# Reading a minibinder's interface with a Rieske protein

The starting design is an 84-residue minibinder that rests its strands and loops against a Rieske (2Fe-2S) protein from the Terrabacteria group. All structures and binding effects described here are computed, and none has been measured.

Target: MAEFITVAATSDVEEGAAKAFEVKGAEVAVARSGSALYAFSDICTHRHCNLSMGGEIDGTTIRCECHGSMFSMETGEVIEGPATEAIKTYGVREQDGQIQVEA

Starting binder: QLPPRRLFVNFLEQGGKLYVTFWDRIRLLERKELPADMTVEEMLDIIREKYGDHEYVYEYAENGLIAKATLTRGNEIVTVFFPQ

Predicted starting complex, target first:
């Protein structure tokens, strides 16, 4: 059964930024854009660059710095290659001053 | 001061074909098929014709070919991704 796991304080992920956390053995990026948080695999499906390392966030989209693959942070679907496979997304919430990922 | 205008150009190899896409942030402006044997230098000619007044900074792949170019002019930043 999935559970919410605390990964950070609310202030640890700033608007327009992403940070990576280990959640049950997976590398999970948490990004803040607008008033929303998004959680998704930090591993770009093209060549395994870390999306949180220099990824460009705009609206609900993240663009990988390495080769420019674009993904929806909402659904994980590929918007622009060279990646061809979606990234996994996770539930995420803010509660009691904490960011929590559902895994 | 207003945030920079963010433009992107992607040269992509897909299914044995070469494409270029042009973006204003997350809005696709244009997608065009290119000759499959186009060289990186010819791709740079396309970029220079369109963004001739920008300052160019290059990043290189391990094979020595250009992987990425960052172009700046005033409040405009263009990021160009080249195929590997």
């Amino acid at each position: 059964m999935a559970e919410f796991i605390t990964v950070a304080a609310t202030s640890d992920v700033e608007e327009g930024a992403a940070k990576a956390f280990e959640v049950k053995g997976a590398e999970v990026a948490v990004a803040r854009s607008g008033s929303a948080l998004y959680a998704f695999s930090d591993i770009c499906t093209h060549r395994h660059c870390n999306l949180s390392m220099g990824g460009e966030i705009d609206g609900t989209t993240i663009r990988c710095e390495c080769h420019g693959s674009m993904f929806s942070m909402e659904t994980g679907e590929v918007i622009e290659g060279p990646a061809t496979e979606a990234i996994k997304t996770y539930g995420v919430r803010e509660q009691d001053g904490q960011i929590q990922v559902e895994a | 001061q207003l945030p920079p205008r963010r433009l992107f150009v992607n040269f992509l190899e897909q299914g044995g074909k070469l494409y270029v896409t042009f973006w204003d942030r997350i809005r696709l402006l244009e997608r065009k098929e290119l000759p499959a044997d186009m060289t990186v230098e010819e791709m740079l000619d396309i970029i220079r014709e369109k963004y001739g007044d920008h300052e160019y900074v290059y990043e290189y792949a391990e094979n020595g070919l250009i992987a990425k170019a960052t172009l700046t002019r005033g409040n405009e930043i263009v990021t160009v991704f080249f195929p590997q």

Binder R6, R25 and K68 form salt bridges with target E56, D58 and E65, respectively. Binder F8, L12, W23, I26 and F81 pack against the target's strands and loops. Each mutant changes the reference, meaning the best design so far, which is initially the starting binder.

## 1. F8W

Binder F8, on the first strand, packs against target E56 and R63. Would F8W outcompete the reference?

Prediction: Plausibly not; they look evenly matched. Tryptophan covers the same residues, suggesting that either aromatic ring serves, although binder R25 loses its backbone hydrogen bond to target R63. F8 stays.

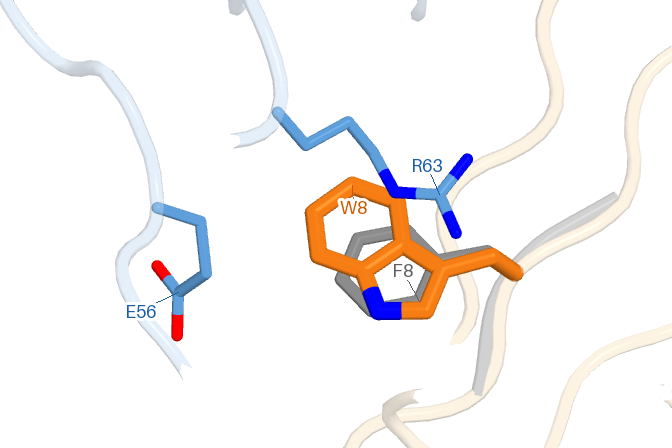
F8W beside target E56 and R63, with the old side chain gray, the new one orange and target residues blue. These views use one predicted model apiece and draw its polar contacts as dashes; the discussion ignores those that don't recur across predictions.

## 2. L12K

Binder L12, on the same strand, lies against target loop residues E80, G81 and P82. Does L12K retain, exceed or fall short of the reference's binding?

Prediction: It falls far short. Lysine forms a salt bridge with target E80 but leaves G81 and P82, and binder W23 loses its hydrogen bond to E80. Charge seems a poor substitute for nonpolar packing here. L12 stays.

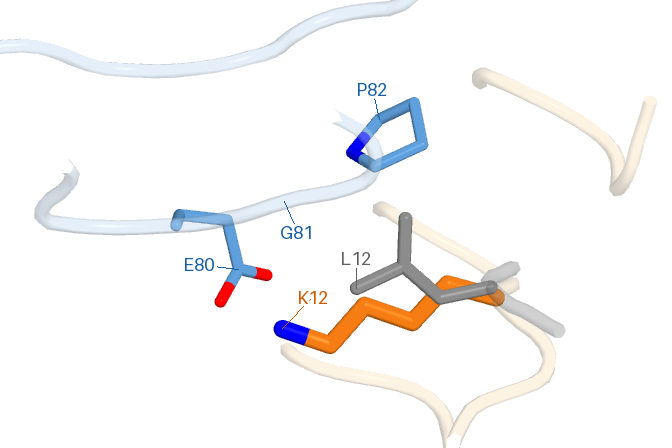
L12K beside target E80, G81 and P82.

## 3. W23Y

Binder W23, on the second strand, packs against target M70 and E80 and hydrogen-bonds to E80. Is W23Y a gain, a loss or a wash?

Prediction: A loss. Tyrosine keeps those contacts and binder R25 gains a salt bridge to target E56, but binder L12 and T21 lose contacts with E80. The larger ring may support its neighbors better. W23 stays.

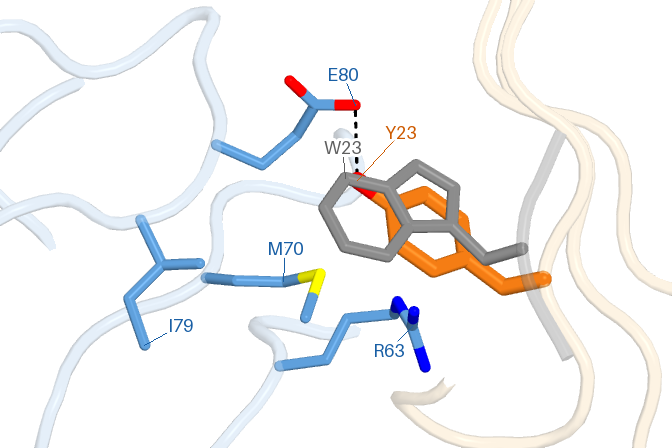
W23Y beside target R63, M70, I79 and E80.

## 4. R31M

Binder R31, on the third strand, only grazes target E80. Does R31M make a better or a worse binder?

Prediction: Neither; it stays comparable. Methionine finds no lasting contact, and arginine probably had little to lose. R31 stays.

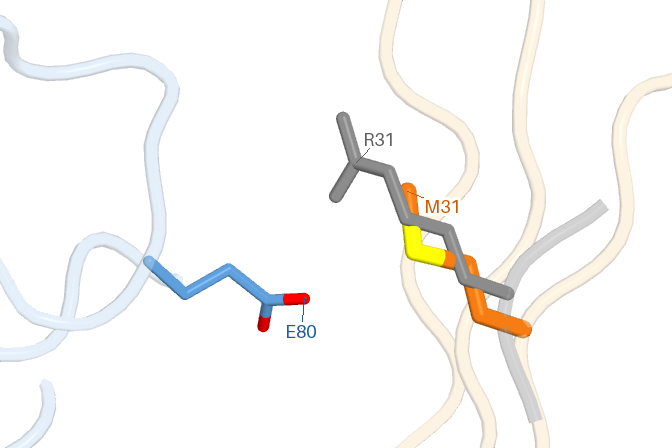
R31M near target E80.

## 5. R25N

Binder loop residue R25 packs against target D58, forms a salt bridge with it, and bonds through its backbone to target R63. What happens to binding with R25N?

Prediction: It probably deteriorates sharply. The mutant cannot be placed reliably on the target. Short, neutral asparagine presumably lacks the reach and charge this acidic patch favors. R25 stays.

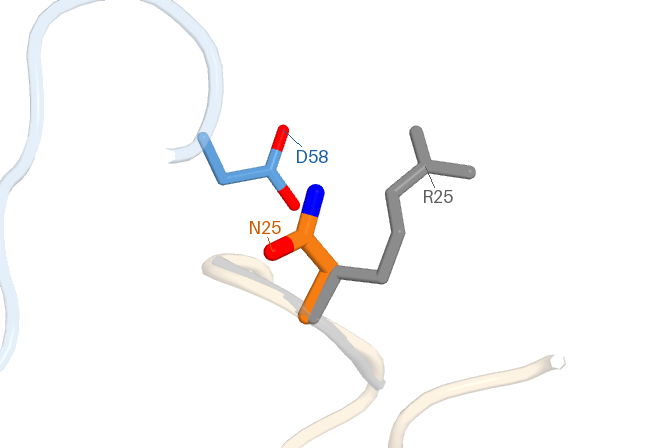
R25N near target D58, with the mutant laid onto the earlier design's pose.

## 6. F81W

Binder F81, on the sixth strand, packs against target C66, H67 and G68. If F81W is introduced, how does binding respond?

Prediction: It increases. Tryptophan spreads across target R63, E65, H67 and G68 and hydrogen-bonds to the backbone of E65 and C66. Its broader ring and NH donor, which phenylalanine lacks, likely explain the gain. This mutant becomes the reference.

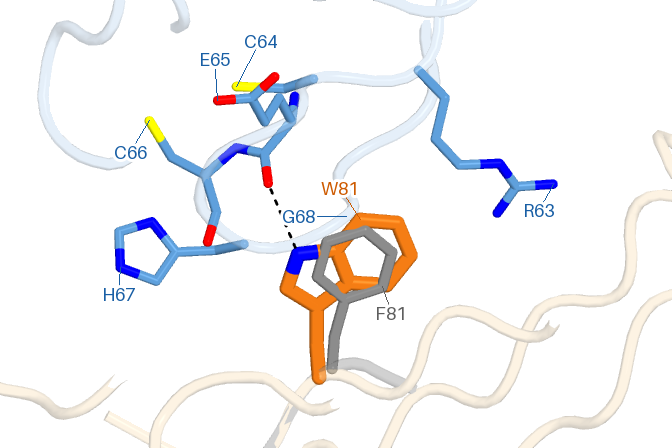
F81W beside target R63 and C64 through G68.

## 7. F8V

Binder F8 still covers target E56 and R63. Would F8V outcompete the reference?

Prediction: No, it would plausibly lose by a wide margin. Valine touches only R63, while binder N10 and R25 lose hydrogen bonds to target G68 and R63. A small branched side chain apparently cannot span the site. F8 stays.

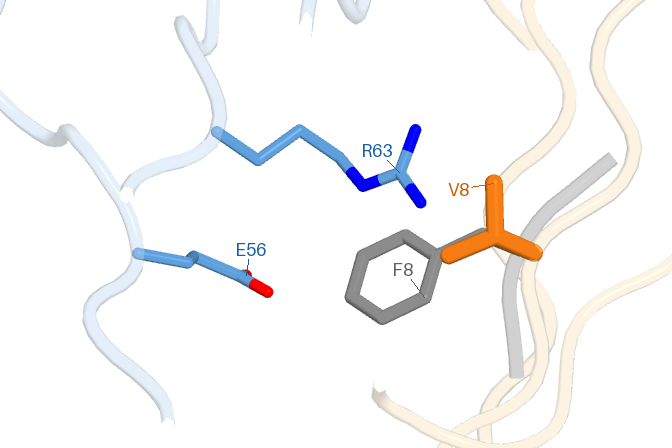
F8V beside target E56 and R63.

## 8. I26S

Binder loop residue I26 packs against target D58, T61 and M70. Does I26S retain, exceed or fall short of the reference's binding?

Prediction: It exceeds it. Serine gives up M70 but hydrogen-bonds to D58 through both side chain and backbone. Binder N10 gains bonds to target E80 and G81, and binder W23 settles against target R63. A small hydroxyl probably suits the aspartate better than a hydrocarbon does. The reference now carries F81W/I26S.

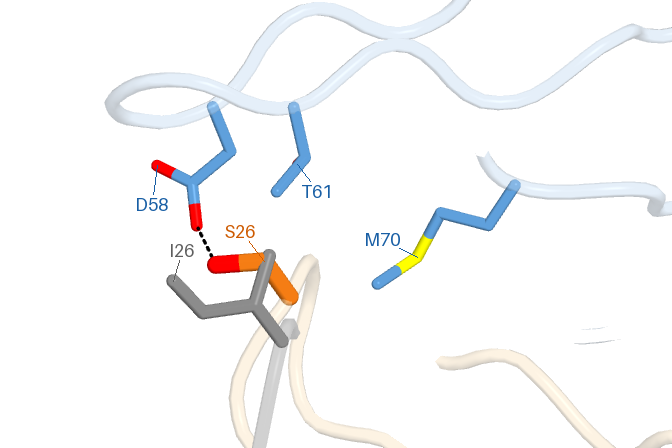
I26S beside target D58, T61 and M70.

## 9. S26M

Binder S26 bonds to target D58 and packs against D58 and T61. Is S26M a gain, a loss or a wash?

Prediction: A loss. Methionine touches a wider area, including target E56, R63 and M70, but forfeits the hydrogen bonds to D58. Extra surface does not seem to repay the missing polar fit. S26 stays.

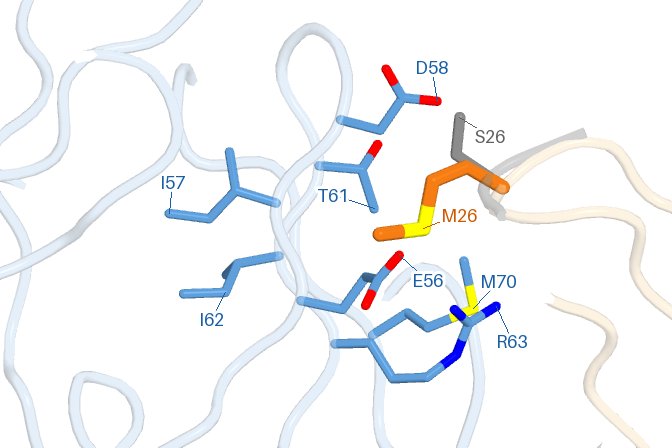
S26M beside target E56, I57, D58, T61, I62, R63 and M70.

## 10. T21N

Binder T21, on the second strand, packs against and hydrogen-bonds to target E80. Does T21N make a better or a worse binder?

Prediction: Neither; it stays comparable. Asparagine keeps the hydrogen bond, which may be all this position needs. Binder R31 gains a salt bridge to E80, while binder N10 loses its bond to target G81. T21 stays.

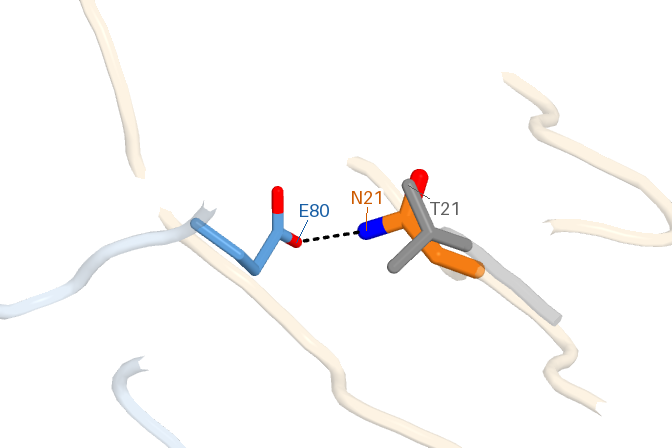
T21N beside target E80.

## 11. F8T/N10Q/L12A/Q84F

Binder F8 covers target E56 and R63, binder N10 bonds to target E80 and G81, and binder L12 rests on target G81 and P82. The binder's terminal Q84 brushes target R47 and H67. What happens to binding with F8T/N10Q/L12A/Q84F?

Prediction: It probably deteriorates sharply. No dependable pose emerges. Stripping packing from the first strand is a plausible cause, but this mutant cannot separate the changes. None is kept.

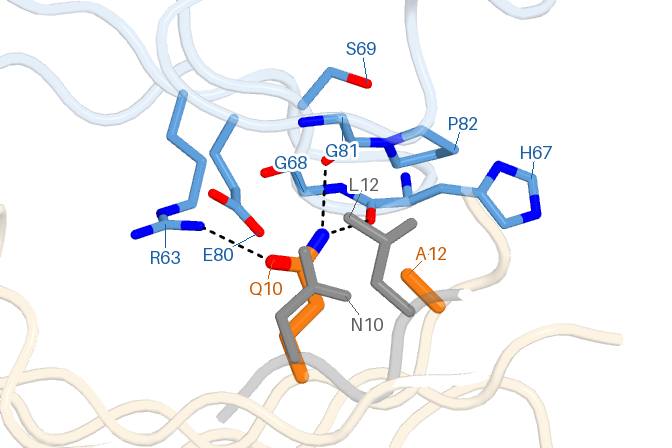
N10Q and L12A near target R63, H67, G68, S69, E80, G81 and P82.

## 12. Q84H

Binder Q84 makes only glancing contact with target R47 and H67. If Q84H is introduced, how does binding respond?

Prediction: It stays put. Histidine touches them just as lightly, so the chain end probably contributes little. Q84 stays.

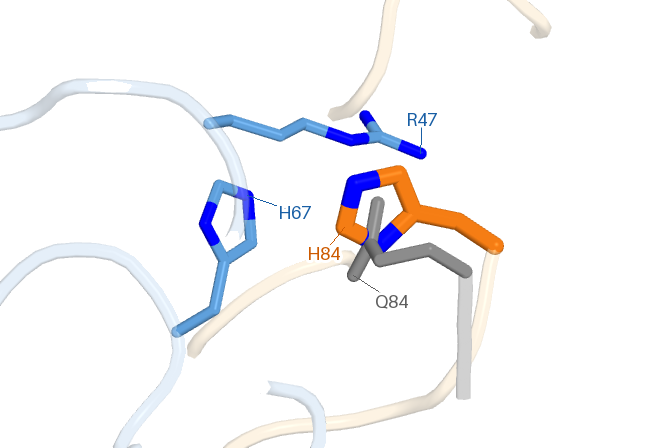
Q84H near target R47 and H67.

## 13. L12R

Binder L12 now rests on target G81 and P82. Would L12R outcompete the reference?

Prediction: No, it would plausibly lose. Arginine keeps both contacts and adds target E80, so contacts alone do not explain the drop. As with lysine, a flexible, charged side chain may fit this spot less well than leucine. L12 stays.

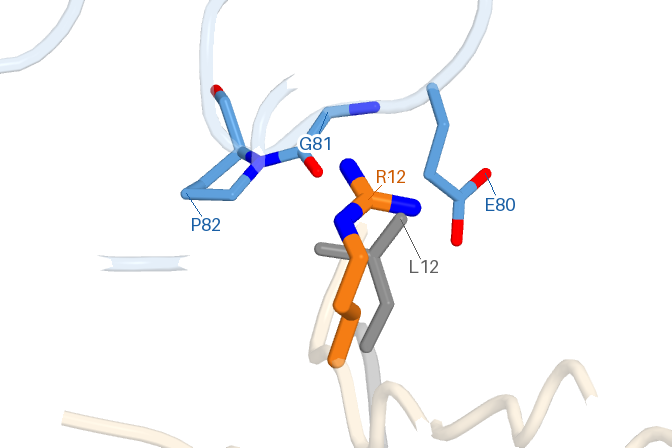
L12R beside target E80, G81 and P82.

## 14. W23A

Binder W23 packs against target R63, M70 and E80 and bonds to E80. Does W23A retain, exceed or fall short of the reference's binding?

Prediction: It falls short. Alanine scarcely reaches R63 and loses the rest, presumably leaving a gap where the ring was. W23 stays.

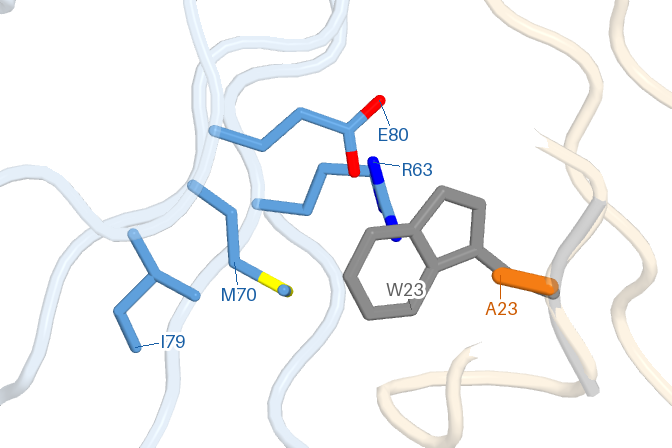
W23A near target R63, M70, I79 and E80.

## 15. R6F/F8N/L12A/R25F

Binder R6, on the first strand, pairs with target E56, and binder R25 now pairs with both E56 and D58. Binder F8 covers target E56 and R63, while binder L12 covers target G81 and P82. Is R6F/F8N/L12A/R25F a gain, a loss or a wash?

Prediction: A large loss. The mutant has no trustworthy placement. Removing positive charges and packing together is the likely cause, with no single change isolated. None is kept.

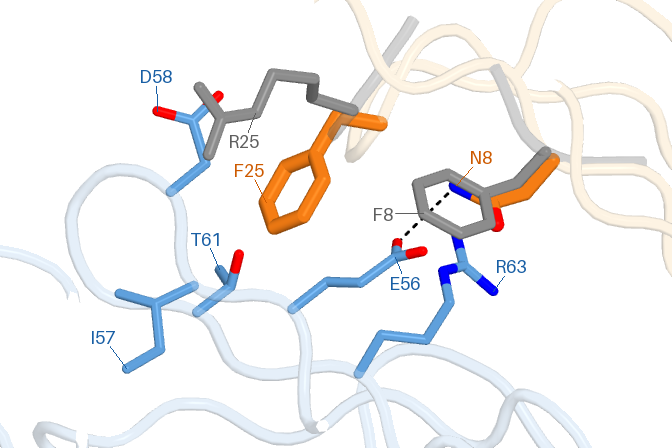
R25F and F8N near target E56, I57, D58, T61 and R63.

## 16. F8T

Binder F8 lies across target E56 and R63. Does F8T alone make a better or a worse binder?

Prediction: A much worse binder. Like valine, threonine reaches only R63. Binder R6 loses its salt bridge to E56, and binder W23 and R25 lose contacts with R63, suggesting that the ring steadies the surrounding interface. This change could by itself account for the result of mutant 11. F8 stays.

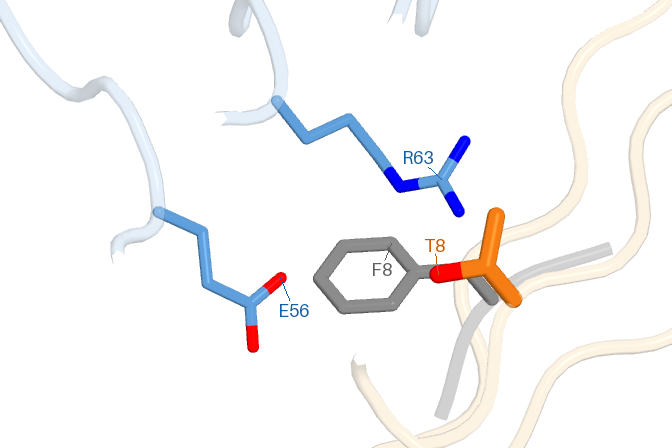
F8T beside target E56 and R63.

## 17. G15D/T21S/E55T/T70I

Binder T21 packs against and bonds to target E80. Binder G15, in a loop, and E55 and T70, in strands, make no lasting target contact. What happens to binding with G15D/T21S/E55T/T70I?

Prediction: It probably improves. Serine keeps the hydrogen bond, the other new residues stay off the target, and binder R31 gains a salt bridge to E80. That bridge also appeared with T21N without benefit, so the contacts leave the gain unexplained, and no one change can take credit. This mutant becomes the reference.

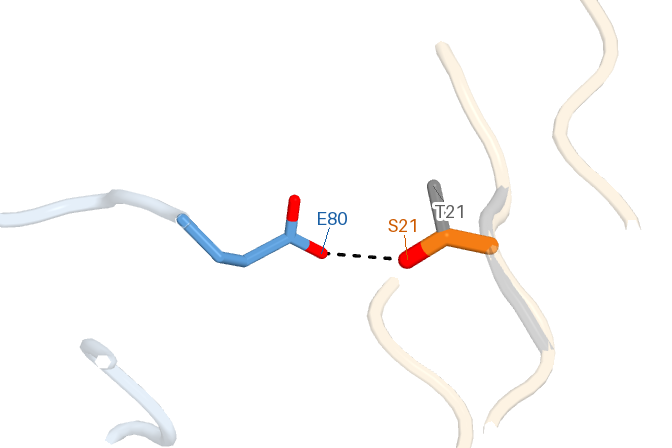
T21S beside target E80.

## What the predictions favor

The best design carries G15D/T21S/I26S/E55T/T70I/F81W. It is predicted to bind far better than the starting binder, with a confidently modelled interface.

Final binder: QLPPRRLFVNFLEQDGKLYVSFWDRSRLLERKELPADMTVEEMLDIIREKYGDHTYVYEYAENGLIAKAILTRGNEIVTVWFPQ

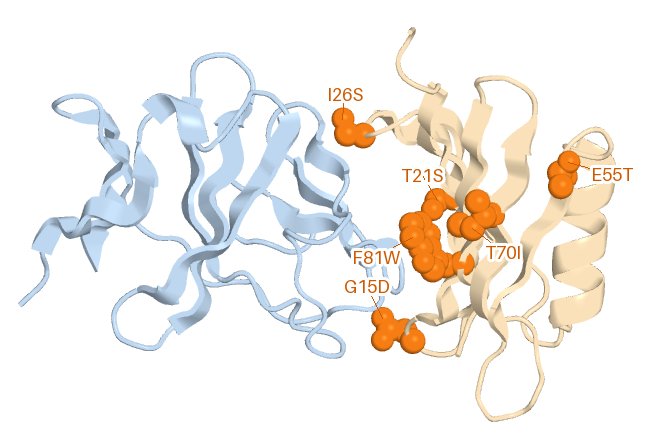
The final complex, with the target pale blue, the binder pale orange and side chains that differ from the start as orange spheres.

The predictions favor aromatic rings at three binder positions: phenylalanine or tryptophan at 8 over target E56 and R63, tryptophan at 23 over target R63, M70 and E80, and tryptophan at 81 against the backbone of target E65 and C66. Leucine at 12 suits target G81 and P82.

The target's acidic residues favor polar partners. Binder R25 pairs with target E56 and D58, supported by binder R6, which is never changed alone. Serine at binder position 26 bonds to target D58, and a small hydrogen-bond donor at 21 meets target E80. Binder positions 31 and 84 tolerate the single changes tried.

The predictions argue against small side chains at binder position 8, anything smaller than tryptophan at 23, positive charge at 12, losing the arginine at 25, and bulky nonpolar residues at 26.